# Reading the interface between a minibinder and a LuxR family regulator

Our target is a LuxR family transcriptional regulator from Mycobacteriales. The site we are looking at is mostly helical: a patch of alanine, valine and leucine side chains, bordered by charged residues, short loops and the end of the chain.

Here is the target: MLSPREVDVIRAWFHSDSKIMVAEQLHLSVGTVNTHLSRVRSKYAAVGRSATTKAALVARALQDGIVALEDL

And here is our starting minibinder, 81 residues long: SADDALLEFLIKLFFRVKRAARAGLPPEELAPEAAEDPDEDENDPAVNRVTVKTLLDILKKNAKKNPIYARLRRRVLRLVA

A model of the two together, with the target as the first chain:
Amino acid sequence: MLSPREVDVIRAWFHSDSKIMVAEQLHLSVGTVNTHLSRVRSKYAAVGRSATTKAALVARALQDGIVALEDL
Amino acid sequence: SADDALLEFLIKLFFRVKRAARAGLPPEELAPEAAEDPDEDENDPAVNRVTVKTLLDILKKNAKKNPIYARLRRRVLRLVA
């Protein structure tokens, strides 16, 4: 299950296409943004729903109802 | 799976259409992005060649398979309106 912070990170990343902008928006370092993304990918991999590309991660989040297409 | 691969491909196309719309260009005229970040989806020649019409046709053909395709089609239509 994704944490609220992990959801914030992936939503911002899907919208902006820039990790630098995500880091600025959320007041995080780019390194911390990458750590959150790594944790998200690990959680999906643990349940057999690997999300190694950005497009795959977007697909998983849409399928799970975590993000809406209207917000992308 | 094959259904997952199609959805992922269509999501790449959606983001390309979105970037092109922000730039005021047709997607086929958008310069290929340099993929400096390994987590960003990279240049895919199949994606770069696709027009909005082709994307909408694929989404329409697949709309009954999964509600995501119909929603994606509506989003693309709003982007290019």
């Amino acid at each position: 299950m994704l944490s609220p912070r992990e959801v914030d990170v992936i939503r911002a990343w899907f919208h902006s296409d820039s990790k630098i902008m995500v880091a600025e928006q959320l007041h995080l370092s780019v390194g911390t943004v990458n750590t959150h993304l790594s944790r998200v990918r690990s959680k999906y991999a643990a349940v057999g729903r690997s999300a190694t590309t950005k497009a795959a991660l977007v697909a998983r989040a849409l399928q799970d109802g975590i993000v809406a297409l209207e917000d992308l | 799976s094959a259904d997952d691969a199609l959805l992922e491909f269509l999501i790449k196309l959606f983001f390309r259409v979105k970037r092109a719309a922000r730039a005021g260009l047709p997607p086929e005229e958008l310069a290929p992005e340099a993929a400096e970040d390994p987590d960003e989806d990279e240049n895919d020649p199949a994606v770069n060649r696709v027009t909005v019409k082709t994307l909408l046709d694929i989404l329409k053909k697949n709309a009954k398979k999964n509600p995501i395709y119909a929603r994606l089609r509506r989003r693309v239509l709003r982007l290019v309106a």

Nothing here is measured in a lab: the structures are predicted, and each effect is judged by computation.

At the start, the binder's first helix lays L7, I11 and F15 across the patch around target A55, V58 and A59. An acidic binder loop, carrying D37, D39, E40 and D41, faces target K19, R41 and K54, while the binder's fourth helix meets the target's C-terminal end. Every substitution is in the binder, and each trial is built on, and compared with, the best design so far, which we call the incumbent.

## Trial 1: F14E+D39A

With F14E+D39A, the design is predicted to bind far worse. Binder F14 had rested against target L72, and glutamate gives up that hydrophobic contact. In the loop, alanine cannot keep D39's salt bridges to target K19 and R41. Either loss could be responsible, and we keep the starting design.

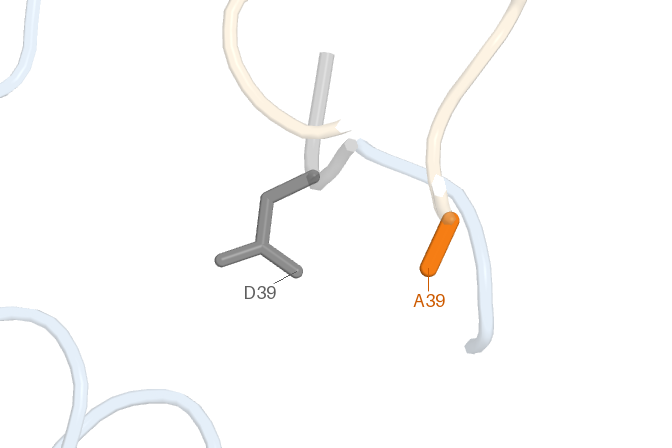
D39A, with the old binder laid onto the new pose and no target residue near enough to draw; close-ups show old side chains in gray, new ones in orange and target residues in blue. Only one of the repeated predictions is pictured each time, with dashes for its possible hydrogen bonds; only those that persist from model to model count as bonds in the text.

## Trial 2: E8Q+F14M+F15I+L72A

E8Q+F14M+F15I+L72A leaves predicted binding about the same, so it is not carried forward. Binder Q8 loses the salt bridge to target R60, but binder D4 takes it up. Binder M14 and A72 touch target L69, and binder I15 lies against target K54. These positions seem to allow some variety, perhaps because the contacts can rearrange.

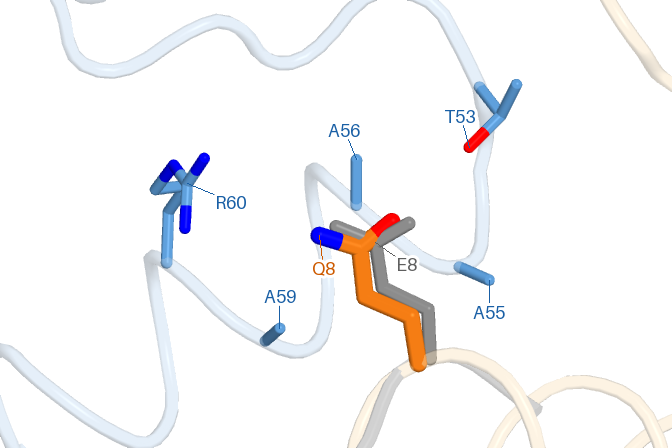
E8Q beside target A55, A56 and R60.

## Trial 3: I11E+D41Y+I68L+R78H

I11E+D41Y+I68L+R78H is expected to hurt badly, and the incumbent stays. The binder can no longer be placed reliably, so we have only the old contacts to reason from. Binder I11 sat among target A55, V58 and A59, where burying a charge should be costly. That makes I11E a suspect, although D41Y also replaces a side chain that hydrogen-bonded to the target backbone.

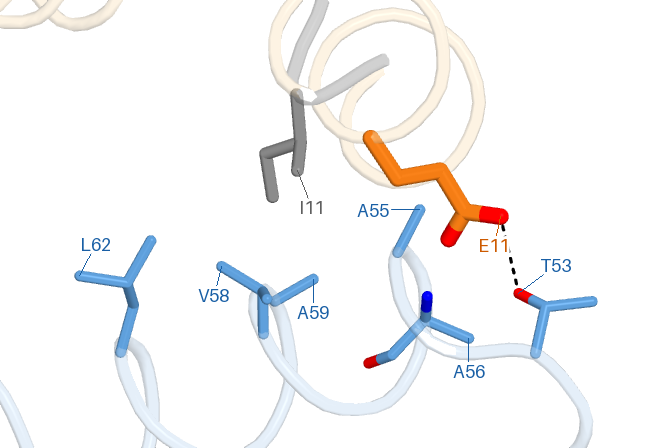
I11E with target A55, V58, A59 and L62.

## Trial 4: F15L+K18R

F15L+K18R is predicted to improve binding, and it becomes the incumbent. On the first helix, binder K18 only grazed the target. Arginine, with its broad guanidinium group, hydrogen-bonds to the backbone of target F14 and L72, leans on H15 and forms a salt bridge with D17, despite the positive target K54 nearby. Meanwhile, binder position 15 trades target V58 for K54. The arginine network is the likelier explanation, but the substitutions arrive together.

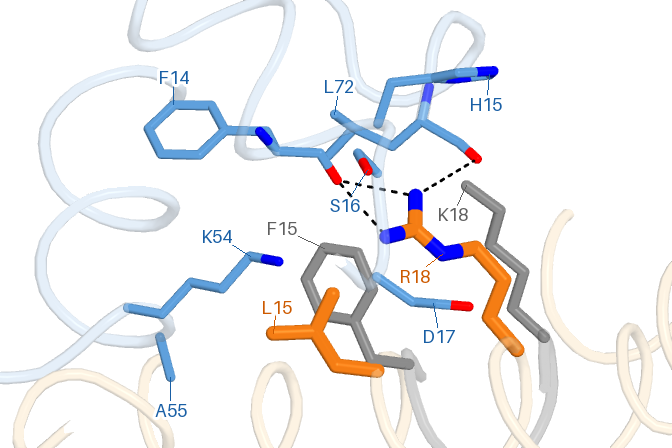
K18R and F15L among target F14, H15, D17, K54 and L72.

## Trial 5: R18K+D39E

R18K+D39E underperforms in silico and is dropped. Lysine keeps the hydrogen bond to the backbone of target F14, but loses the one to target L72 and the salt bridge to D17. The longer binder E39 still pairs with target R41 while letting go of W13, K19 and K54. This fits a preference for arginine at binder position 18, though the loop may share the blame.

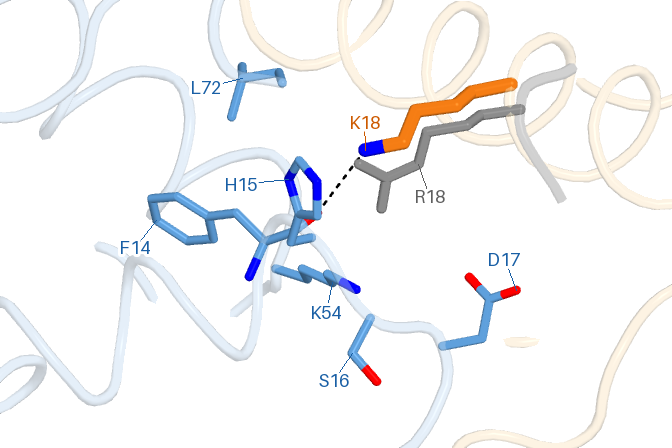
R18K near target F14, D17 and L72.

## Trial 6: I11W+R18Y+D41Y+R74N

The variant I11W+R18Y+D41Y+R74N is predicted to bind much worse, so we set it aside. The binder adopts a different pose, in which neither its W11 nor its Y18 holds a lasting contact. Plausibly, tryptophan is too large for the space isoleucine filled, and tyrosine cannot replace arginine's charge and hydrogen bonds.

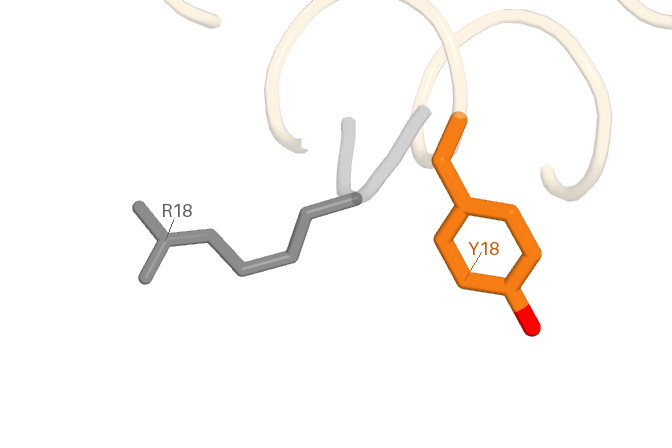
R18Y, with the old binder overlaid on the new pose and no target residue within drawing range.

## Trial 7: E8D+E40D

E8D+E40D makes no appreciable difference to predicted binding, and the incumbent remains. Both acids become shorter but keep their charge. Binder D8 still reaches target A56 and R60, whereas binder D40 loses the hydrogen bond to target W13. That particular bond therefore looks dispensable here.

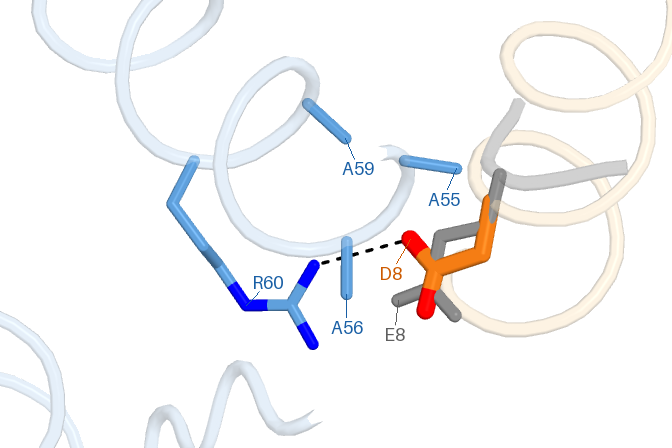
E8D next to target A56 and R60.

## Trial 8: L15W+E40I

L15W+E40I is predicted to diminish binding sharply and is not kept. Notice that binder W15 touches more of the target than leucine did, adding A55 and V58 to K54. Binder I40 loses the bond to target W13, but so did D40, without apparent cost. The contacts alone do not explain this result; tryptophan's bulk or the loop's lost negative charge might.

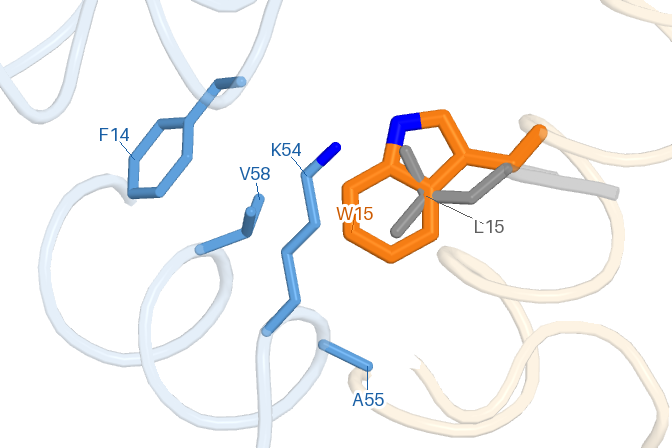
L15W against target K54, A55 and V58.

## Trial 9: E8W+R19Y+R22S+D41V

In silico, E8W+R19Y+R22S+D41V underperforms by a wide margin, leaving the incumbent in place. Serine is too short to keep binder R22's salt bridge to target D17 or its hydrogen bond to the H15 backbone. Binder V41 loses a bond to the backbone of target A55, and binder W8 cedes target R60 to binder D4. A similar handover was tolerated in trial 2, which points toward the other losses or the added bulk.

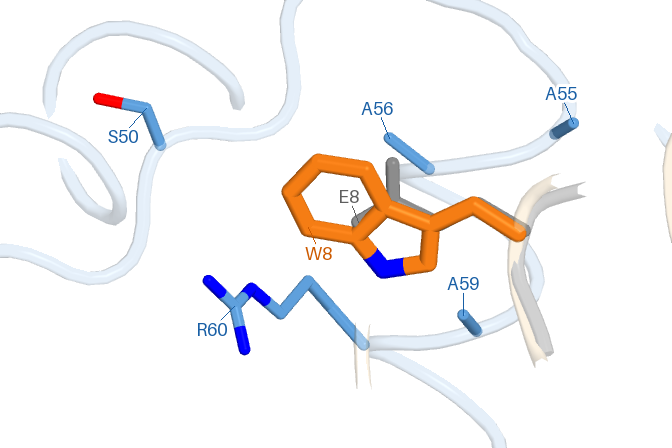
E8W with target A55, A56, A59 and R60.

## Trial 10: K12Y+R18E+E40H+R71K

K12Y+R18E+E40H+R71K is predicted to impair binding severely, and we discard it. Reversing the charge at binder position 18 erases its network, as we might expect of an acid facing target D17 and backbone oxygens. Binder Y12 also slips off target A55, binder H40 leaves target W13, and binder K71 lacks the salt bridge to target E70, so the cost may be shared.

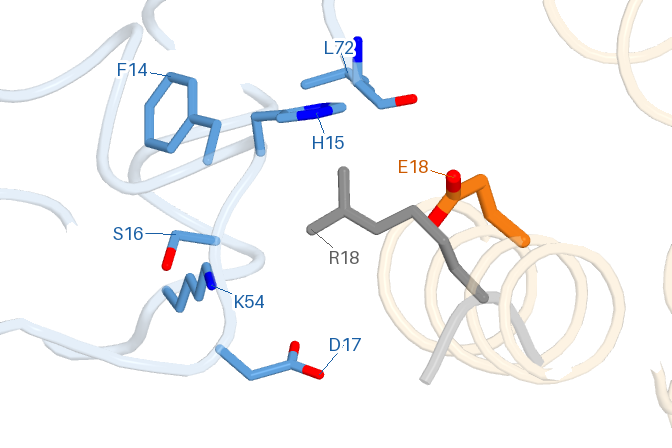
R18E near target F14, H15, D17 and L72.

## Trial 11: K12M+R18D+R22V+E40M

Together, K12M+R18D+R22V+E40M are expected to hurt a great deal, and none is kept. Binder R18 and R22 had engaged target D17 and the neighboring backbone, and neither aspartate nor valine can donate those side-chain hydrogen bonds. The methionines make little contact, and the pose shifts, consistent with the loss of a polar anchor.

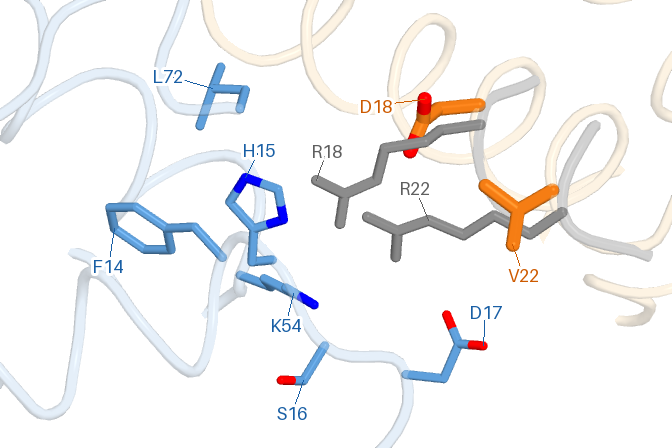
R18D and R22V with target H15, S16 and D17.

## Trial 12: L15N+R18K+R19V+E40L

With L15N+R18K+R19V+E40L, the binder is predicted to bind far worse, so the incumbent holds. No dependable pose emerges for us to inspect. We can only infer that it is costly to combine a polar residue at binder position 15 with removing arginines beside target D17 and an acid from the loop.

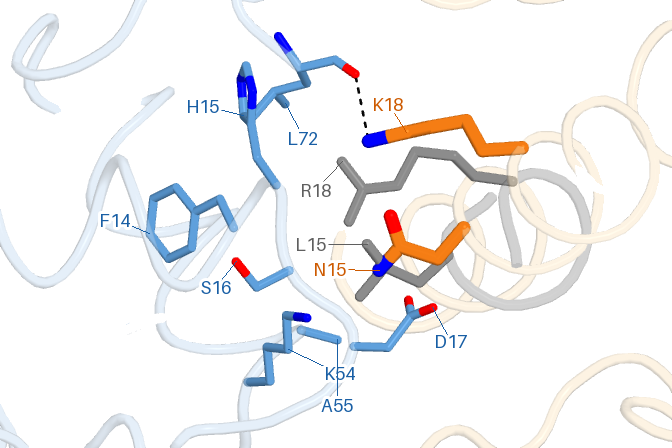
R18K and L15N among target F14, D17, K54 and A55.

## Trial 13: L7I+I11V+L15Q+D41S

L7I+I11V+L15Q+D41S is predicted to impair binding greatly and goes no further. Binder I7 keeps its contacts with target A59 and Q63, but the smaller binder V11 no longer reaches A59. Binder Q15 only brushes the surface, and binder S41 loses the backbone bond to target A55. Thinner hydrophobic coverage of the central patch is a reasonable reading.

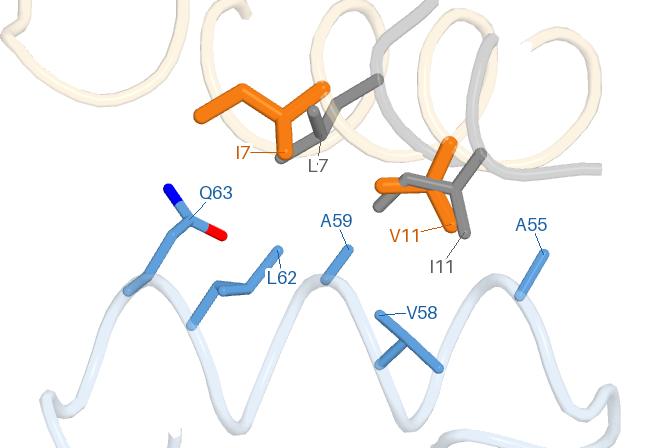
I11V and L7I over target A55, V58, A59 and Q63.

## Trial 14: D41A+R78K

Predicted binding is essentially unchanged by D41A+R78K, and we stay with the incumbent. Alanine drops the hydrogen bond to the backbone of target A55, while binder E40 settles against target K54. Binder R78 had hardly reached target E70, so lysine has little to lose. D41 appears nonessential, although larger replacements there could still have contributed to earlier losses.

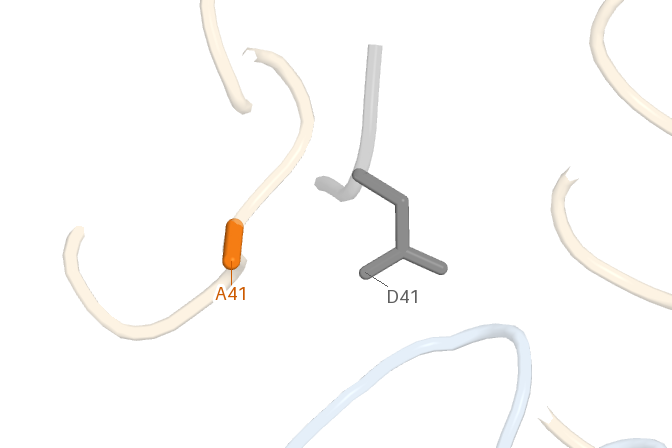
D41A, with the old binder superimposed on the new pose and no target residue close enough to show.

## Trial 15: D4Q+R71A+R75K+R78K

D4Q+R71A+R75K+R78K is predicted to boost binding, giving us a new incumbent. On the fourth helix, binder R75 had hydrogen-bonded to the backbone of target L72. Lysine bonds to the backbone of target L69 instead and lies along both leucines. Binder A71 still touches target L69 but gives up the salt bridge to E70, binder Q4 preserves a hydrogen bond to target Q63, and binder K78 stays clear.

Farther away, binder R18 adds a bond to the backbone of target S16, and binder E36 engages target W13 and K19, while binder E8 and D37 lose salt bridges to target R60 and K19, respectively. A closer fit may outweigh the lost ion pairs, but we cannot credit any single substitution.

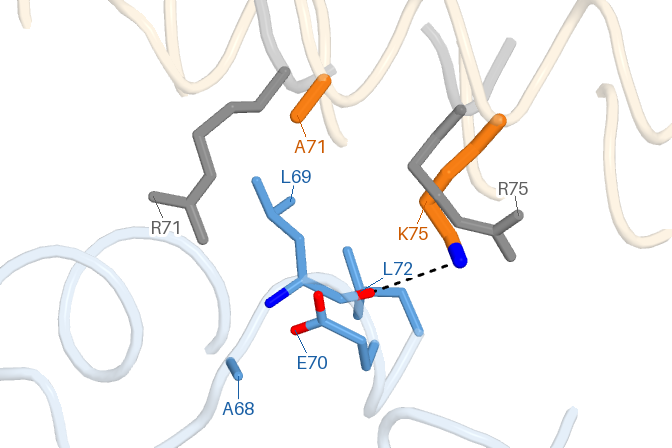
R75K and R71A beside target L69, E70 and L72.

## Trial 16: F14L+R19I+E40R+I68V

F14L+R19I+E40R+I68V is predicted to bind worse and is not adopted. The smaller binder L14 and V68 fall away from target L72 and L62, respectively, while binder I19 still touches target D17. In the incumbent, binder E40 nestles against target T53 and K54 and bonds to the K54 backbone. Arginine holds none of this, possibly because that region is already positive.

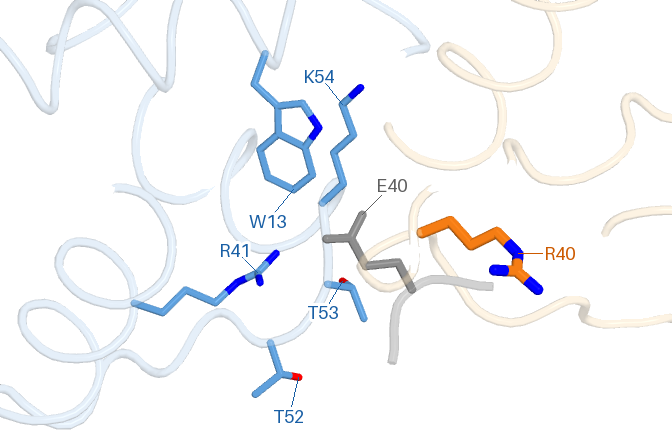
E40R with target W13, R41, T53 and K54.

## What this target asks of a binder

The best design overall combines trials 4 and 15, giving D4Q+F15L+K18R+R71A+R75K+R78K. It is predicted to bind far better than the start, with a confidently modelled interface.

Its sequence is: SADQALLEFLIKLFLRVRRAARAGLPPEELAPEAAEDPDEDENDPAVNRVTVKTLLDILKKNAKKNPIYAALRRKVLKLVA

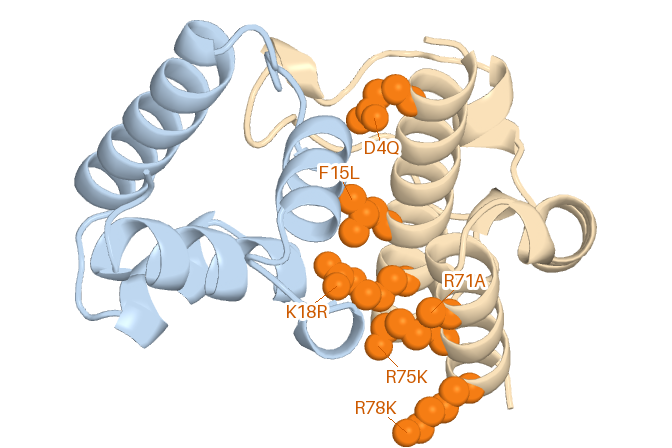
The whole final complex, with the target pale blue, the binder pale orange and side chains that differ from the start as orange spheres.

So what do the predictions favor? Since every trial combines substitutions, we are inferring from patterns. At the center, they favor medium-sized hydrophobic side chains at binder positions 7, 11 and 15, covering the target helix from K54 to Q63. Binder F14 and I68 extend that coverage to target L72 and L62.

Beside this patch, they favor arginine at binder positions 18 and 22, where it can both pair with target D17 and donate hydrogen bonds to the backbone. In the binder loop they favor acids, with E36, D37 and E40 ending up against target K19, R41 and K54. Those partners change between designs, so overall charge may matter more than any one pairing. On the fourth helix, binder A71, L72 and K75 gather around target L69, and a salt bridge to target E70 appears unnecessary.

Finally, the predictions disfavor designs that put a charge or a bulky ring at binder position 11, a polar residue or tryptophan at 15, or an acid at 14 or 18. They also disfavor designs that give up arginine at 18 or 22, or remove the negative charge at 39 or 40.